The target is a DUF4237 domain-containing protein from Clostridium sartagoforme.

Target sequence: MLKPGSKIDRYGGNNGTFFAEEGITIPQRAMAADSDFSTYNIYEIKREIPMRQEEIAPWFDEVGGGIQYQINPEFVKIIRSKLMPGESLIDGLIRLGYLKRL

Starting minibinder: QSVNDQVSEIAREAIEELLEEDPDLDFDEFLREASRRFKEGMAELIRENPDFFGPDDDLLDFRVEDYYDNYRPSIARGIRKLLQ

Predicted structure:
């Protein structure tokens, strides 16, 4: 569980459930140096979100070692049932008061 | 072997098996086929492990795409590394 006030970030669109510890480096995320980094957002937790936490493993020649979070699958199901038509998962989490986009 | 290790193994196997079967694929073809294999393996893993991933229901495709989106940069990097 991530407590209110925690900061997490994500490279990627608004329909994903994977986040990282805010501010870790690209190598710590085990991302390729030539990945598309243009979609980057930082979020603040406003209401407790059930999350899995895991240390990111090395992958090929990237060191890893950052912390990855994943929204609990049962919670994803609950949130998706409350989305407005066409609303992304992350926009729904923001509207429902779980996240704030910084 | 944890379930998360099995996801990584699916990605690795998709790349390595394709390289053995069709070593002359270009990067775009390789990524397309490795991605397809990853999604197939991921769907099977989710169905076999509902306690971990959630039930096999109308969210199966969402969960597969979510994992693929998270792993696609790693798959692409693995392909580039092996095609060098």

Every structure and outcome here reflects a computer prediction of the interface, not a laboratory measurement.

Q: The starting design is the first reference, the design to beat. Its S8 grazes target W59, its F62 rests on target N15, T17, V76 and R80, and its D66 lies against target G16, T17 and F18, hydrogen-bonding to T17. What does S8I/F62I/D66F do?

A: It is expected to reduce affinity sharply, and no reliable binding pose emerges. Phenylalanine cannot reproduce the aspartate's hydrogen bonds, a plausible cause, though the other mutations may share the blame.

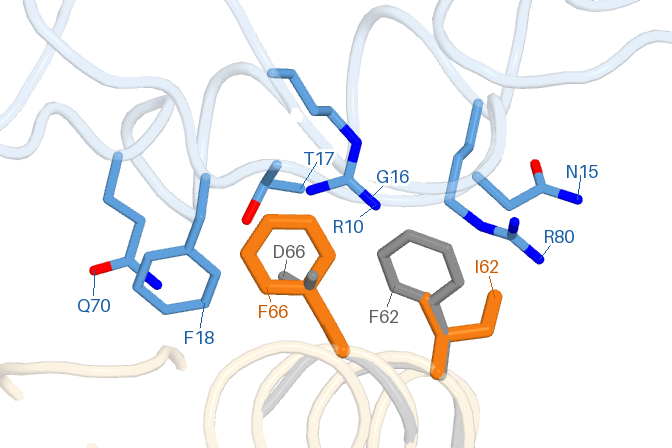
D66F and F62I with target N15, T17, F18 and R80; old side chains are gray, new ones orange and target residues blue. Dashes in these pictures mark polar contacts in a single prediction; the text goes by what most predictions agree on, which may be fewer bonds.

Q: Binder A11 and G54 only brush target W59 and P73, respectively, while binder D69 forms a salt bridge with target R10. How does A11S/G54T/D69H fare?

A: This variant is expected to be a much weaker binder and cannot be placed with confidence. Histidine gives up the negative charge, and threonine may restrict a loop that relies on glycine's flexibility.

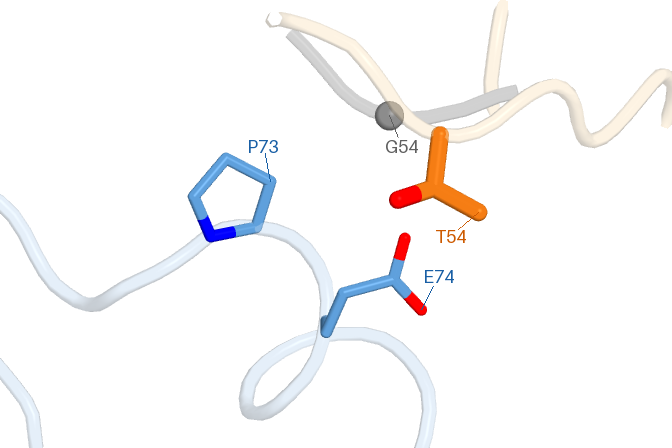
G54T with target P73 and E74.

Q: What about L59K/R77K/R80F? Binder L59 leans on target K77 and R80. Binder R77 touches target A32 and forms salt bridges with D61 and E62, and binder R80 pairs with target D34.

A: The combination is expected to hurt badly, leaving no dependable pose. A lysine at binder position 59 would face positive target residues, and phenylalanine cannot pair with an aspartate, so poorer charge matching is a reasonable guess.

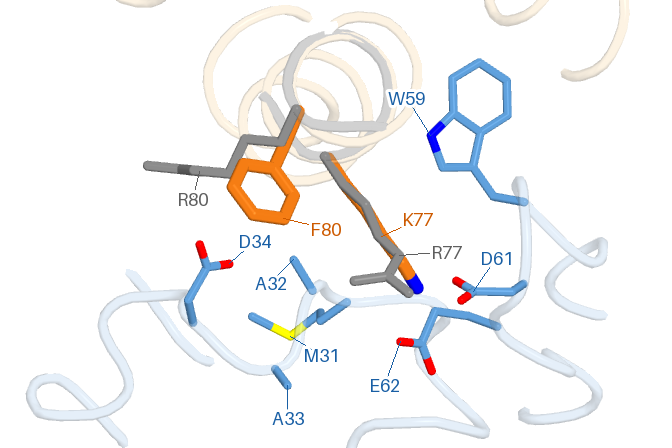
R77K and R80F with target A32, D34, D61 and E62.

Q: Binder Y67 sits against target F18 and hydrogen-bonds to Q70. Binder F53 skims target P73, and binder I75 skims target W59. What follows from F53A/Y67M/I75L?

A: These mutations are expected to reduce affinity greatly, and the pose becomes uncertain. Losing aromatic rings may cost packing both against the target and within the binder.

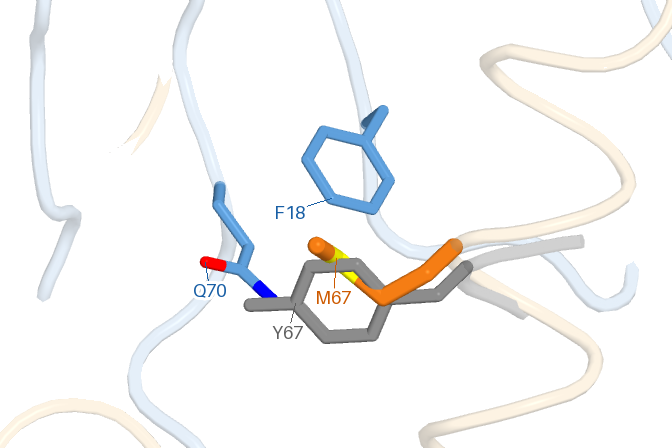
Y67M with target F18 and Q70.

Q: R12P/L59H/Y67M replaces the same tyrosine, along with binder R12, at the edge of target W59, and binder L59, against target K77 and R80. How does it compare?

A: It is expected to be a far weaker binder than the reference, with no trustworthy pose. Proline may disrupt the first helix, so this result says little about methionine itself.

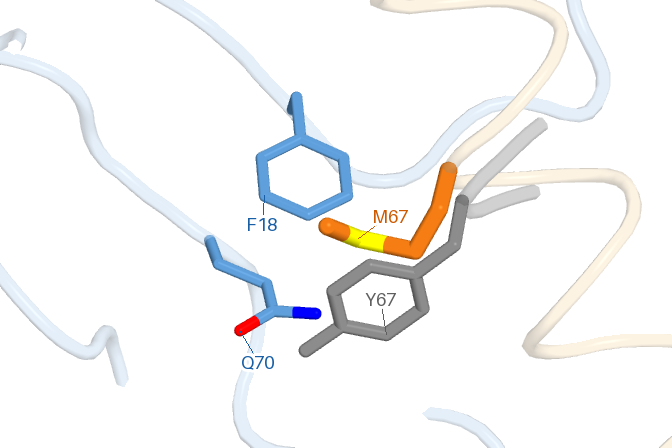
Target F18 and Q70 beside the Y67M mutation.

Q: Binder D51 grazes target R52, which binder F52 holds through packing and a backbone hydrogen bond. Binder N70 touches target F18 and hydrogen-bonds to Q68. What does D51A/F52Q/N70I bring?

A: It is expected to hurt severely, and the binder has no clear placement. Isoleucine's side chain cannot hydrogen-bond to target Q68, which may contribute alongside the lost ring in the binder's loop.

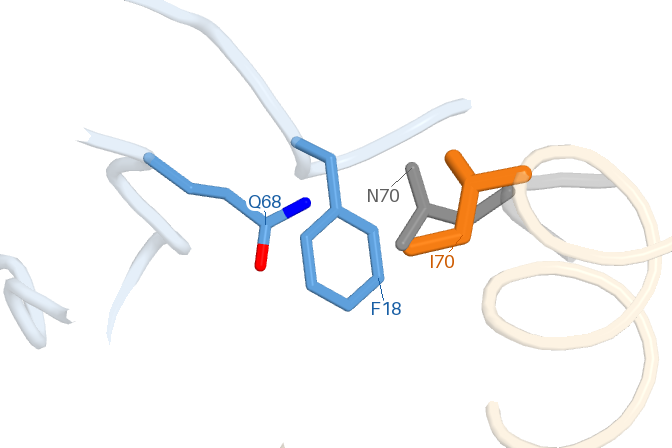
N70I with target F18 and Q68.

Q: How does R12K/D66A/R80Q turn out? Binder R12 brushes target W59, binder D66 hydrogen-bonds to the backbone and side chain of target T17, and binder R80 pairs with target D34.

A: A much weaker binder is expected, without a reliable pose. Alanine cannot make the bonds to target T17, and glutamine cannot make a salt bridge. Either loss could matter.

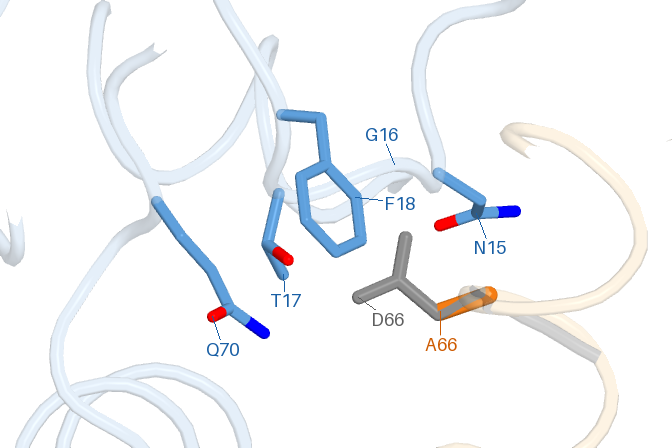
D66A with target G16, T17 and F18.

Q: Binder F52 lies on target R52, binder F62 spans target N15, T17, V76 and R80, and binder D69 pairs with target R10. What happens with F52M/F62I/D69N?

A: The variant is expected to reduce affinity. M52 only skims target R52 and P73, I62 hardly reaches target R80, and N69 has no steady partner. Binder R77 also loses its salt bridges, although binder V3 gains contacts with target R52 and E54. The replacements probably cover less surface than the rings do.

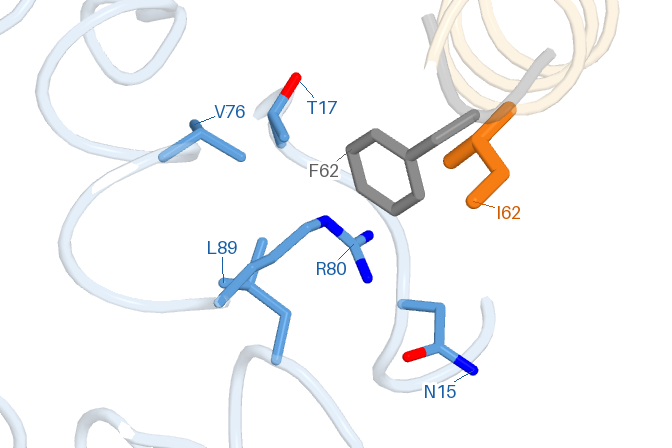
F62I with target N15, T17, V76 and R80.

Q: Binder D57, D69 and R80 form salt bridges with target K77, R10 and D34, respectively. What is the effect of D57E/D69N/R80H?

A: It is expected to hurt a great deal, and the pose is unresolved. D57E keeps its charge, so the neutral asparagine and mostly neutral histidine are the likelier culprits.

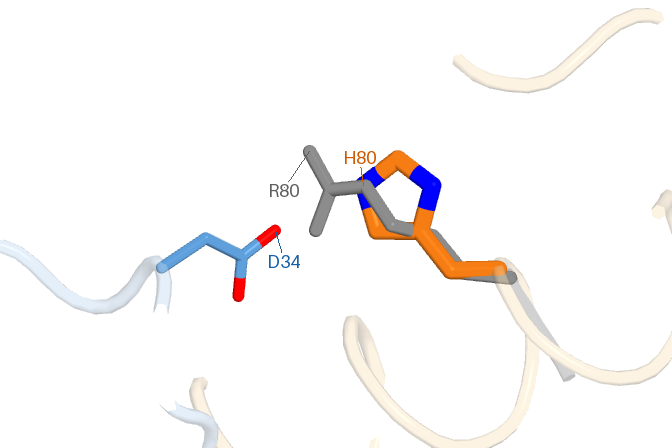
R80H with target D34.

Q: F52I/Y67M replaces the binder rings that meet target R52 and target F18 and Q70, respectively. How does the pair perform?

A: The result is expected to be a weaker binder. I52 just brushes target R52 and P73, and M67 keeps target F18 but makes no bond to Q70. Binder D56 takes over the salt bridge to target K77 from binder D57, while binder R77 trades its bridge to target E62 for a bond to the backbone of target A30. Reduced aromatic packing may explain the decline.

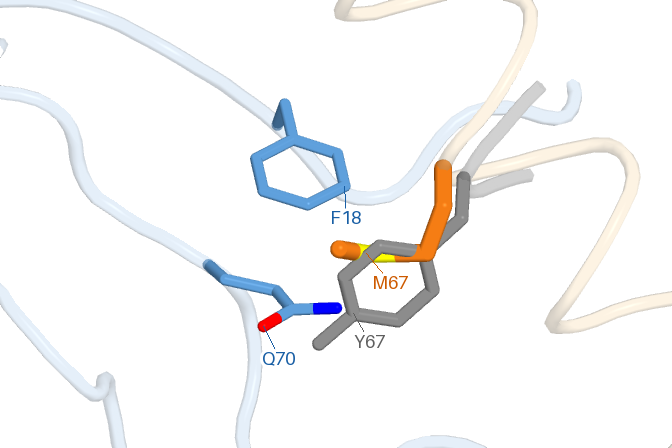
The Y67M site alongside target F18 and Q70.

Q: And D51H/Y67R, where binder D51 grazes target R52 and binder Y67 engages target F18 and Q70?

A: This pair is expected to reduce affinity. H51 makes no lasting contact. R67 keeps both of tyrosine's partners and adds a salt bridge to target E54, but it also sits near target R52, where repulsion may outweigh that gain.

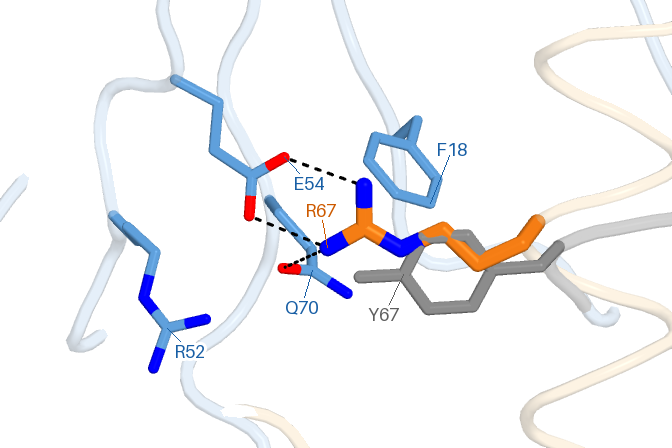
Y67R with target F18, R52, E54 and Q70.

Q: Binder F62 covers the patch around target T17 and V76, binder D69 pairs with target R10, and binder K81 rests on target F60 while pairing with D61. What does F62V/D69E/K81N do?

A: It is expected to hurt, so the starting design remains the reference. E69 keeps its salt bridge and adds a bond to the backbone of target G13. However, V62 only grazes target R80, and N81 retains target F60 without the bridge to D61. The lost packing and charge seem to count for more.

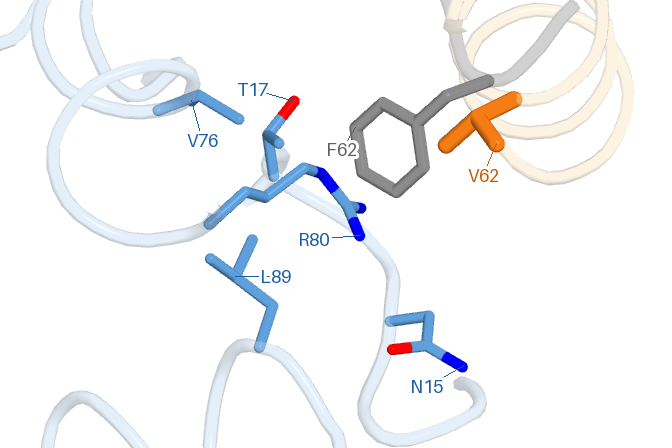
F62V with target N15, T17, V76 and R80.

Q: Binder S8 scarcely reaches target W59, and binder R77 lies on target A32 and E62, with salt bridges to D61 and E62. How does S8L/R77Y fare?

A: It is expected to enhance affinity and becomes the reference. L8 settles against target W59, Y77 contacts target A32, F60 and E62, and binder L82 now meets target F60. Added nonpolar packing apparently more than repays the lost salt bridges, though neither mutation is tested alone.

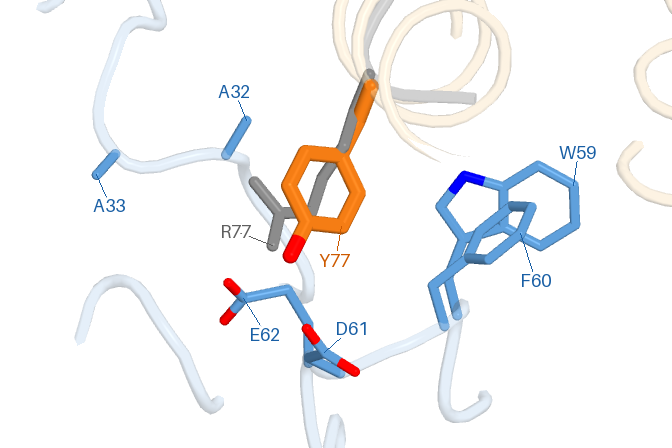
R77Y with target A32, F60, D61 and E62.

Q: In this reference, binder Y71 brushes target Q68, binder Y77 covers target A32, F60 and E62, and binder L82 touches target F60. What comes of Y71T/Y77P/L82Q?

A: The variant is expected to be a far weaker binder, with no dependable pose. Proline probably distorts the third helix as well as removing the ring, and glutamine is a less hydrophobic partner for target F60.

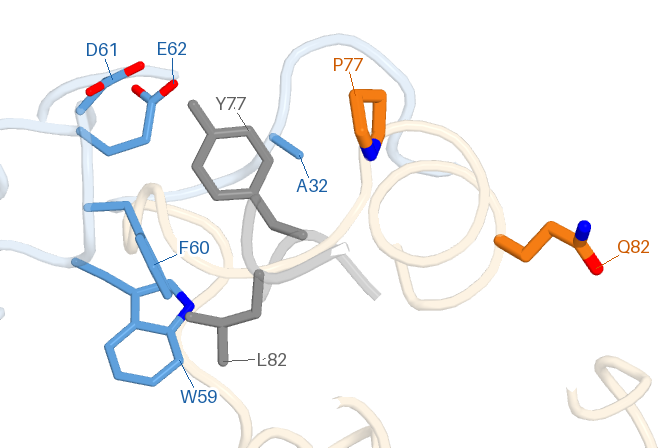
Y77P and L82Q with target A32, F60 and E62.

Q: Binder Y67 meets target F18 and hydrogen-bonds to Q70, while binder S74 touches target W59 and bonds to it through the backbone. What does adding Y67F/S74Y to the reference do?

A: It is expected to reduce affinity steeply, so both mutations are set aside. One removes a hydroxyl and the other adds considerable bulk, but without a reliable pose the contacts cannot explain the result.

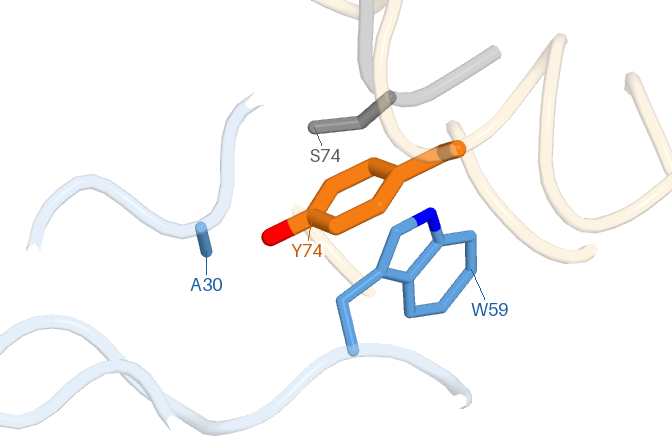
S74Y with target A30 and W59.

Q: What about R63M/N70H/S74Y? Binder R63 skims target P73, binder N70 touches target F18 and bonds to Q68, and binder S74 sits on target W59.

A: These mutations are expected to help, and all are carried forward. M63 has no steady contact, but H70 keeps the bond to target Q68 and lies against both F18 and Q68. Y74 spreads over target A30, M31 and W59, retains the backbone bond to W59 and adds a bond to the backbone of target R29.

Elsewhere, binder D56 replaces D57 as the partner of target K77, binder Y77 leaves target F60, and binder D5 comes near the like-charged target E54. The broader contacts of H70 and Y74 plausibly drive the gain. Since S74Y also appears in the previous variant, its value may depend on the accompanying mutations.

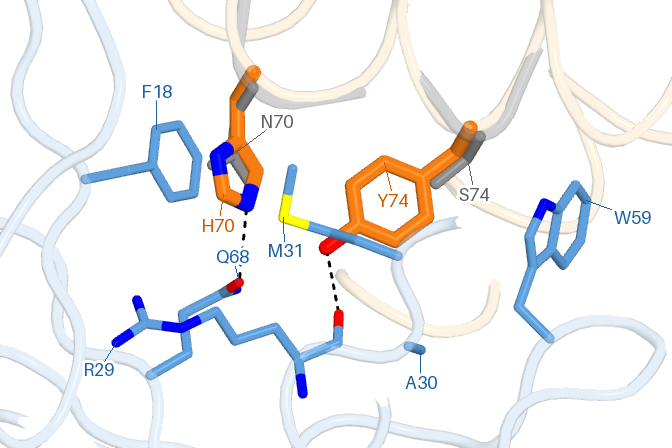
S74Y and N70H with target F18, R29, A30, M31, W59 and Q68.

Q: Binder D5 now lies near target E54, binder I15 has no steady target contact, and binder Y67 rests on target F18 and Q70, hydrogen-bonding to the latter. How does D5E/I15L/Y67F compare?

A: It is expected to be a stronger binder and takes over as the reference. E5 grazes target A57, L15 grazes target W59, and F67 keeps its packing without the hydrogen bond. Binder V3 gains contact with target R52 and a backbone bond to E54, and binder N4 bonds to the backbone of target A57, while binder F52 loses its backbone bond to target R52.

Eased repulsion and a better-seated first helix may be responsible. Y67F and S74Y now coexist, so their earlier poor showing seems to depend on the surrounding sequence.

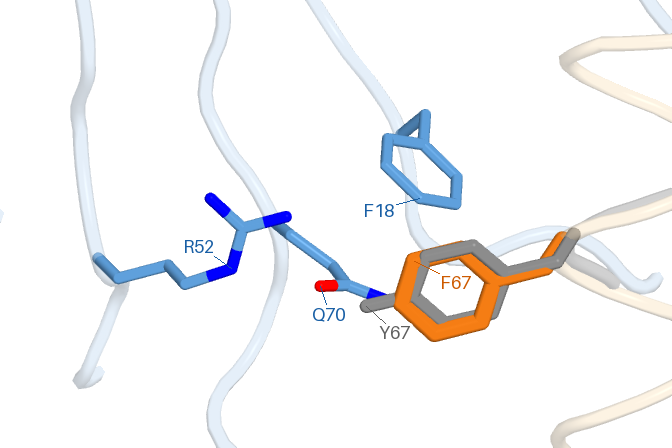
Y67F with target F18, R52 and Q70.

Q: Binder V3 engages target R52 and E54, binder F62 lies on target T17, V76 and R80, and binder D66 touches target F18 and hydrogen-bonds to T17. What does V3R/F62L/D66I do?

A: It is expected to hurt greatly, with no clear pose, and the reference stands. Arginine may be repelled by target R52, leucine may cover less surface than the ring, and isoleucine cannot supply the bonds to target T17.

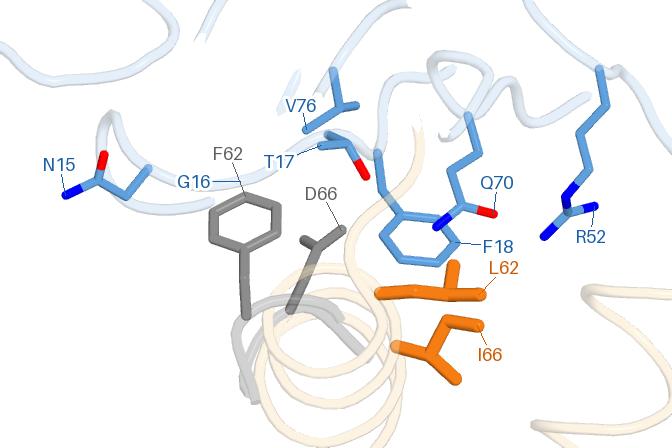
D66I and F62L with target T17, F18 and V76.

Q: Which design comes out best?

A: The one carrying D5E/S8L/I15L/R63M/Y67F/N70H/S74Y/R77Y. It is expected to be a much stronger binder than the starting design, and its interface is predicted with confidence.

Final sequence: QSVNEQVLEIAREALEELLEEDPDLDFDEFLREASRRFKEGMAELIRENPDFFGPDDDLLDFMVEDFYDHYRPYIAYGIRKLLQ

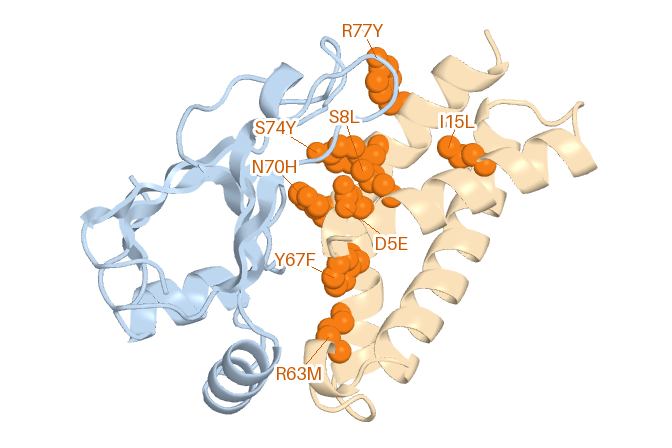
The final complex, with the target pale blue, the binder pale orange and the side chains that differ from the start as orange spheres.

Q: What does this target want from a binder?

A: The predictions favor broad hydrophobic and aromatic packing around target F18, W59 and F60. On the binder's third helix, F67, H70 and Y71 gather at target F18, with H70 and Y71 also hydrogen-bonding to target Q68. Binder Y74 and L8 cover target W59, binder Y77 lies on target A32 and E62, and binder L82 meets target F60. The gains come in groups, so individual credit remains uncertain.

They also favor keeping binder D66 for its hydrogen bonds to target T17, phenylalanines at binder positions 52 and 62, and positive binder R80 and K81 opposite target D34 and D61. Binder V3 and N4 add backbone bonds to target E54.

The predictions disfavor variants that put proline in a helix, remove the ring at binder position 52, 62 or 67, neutralize binder D66 or D69, or bring positive charge near target R52, K77 or R80.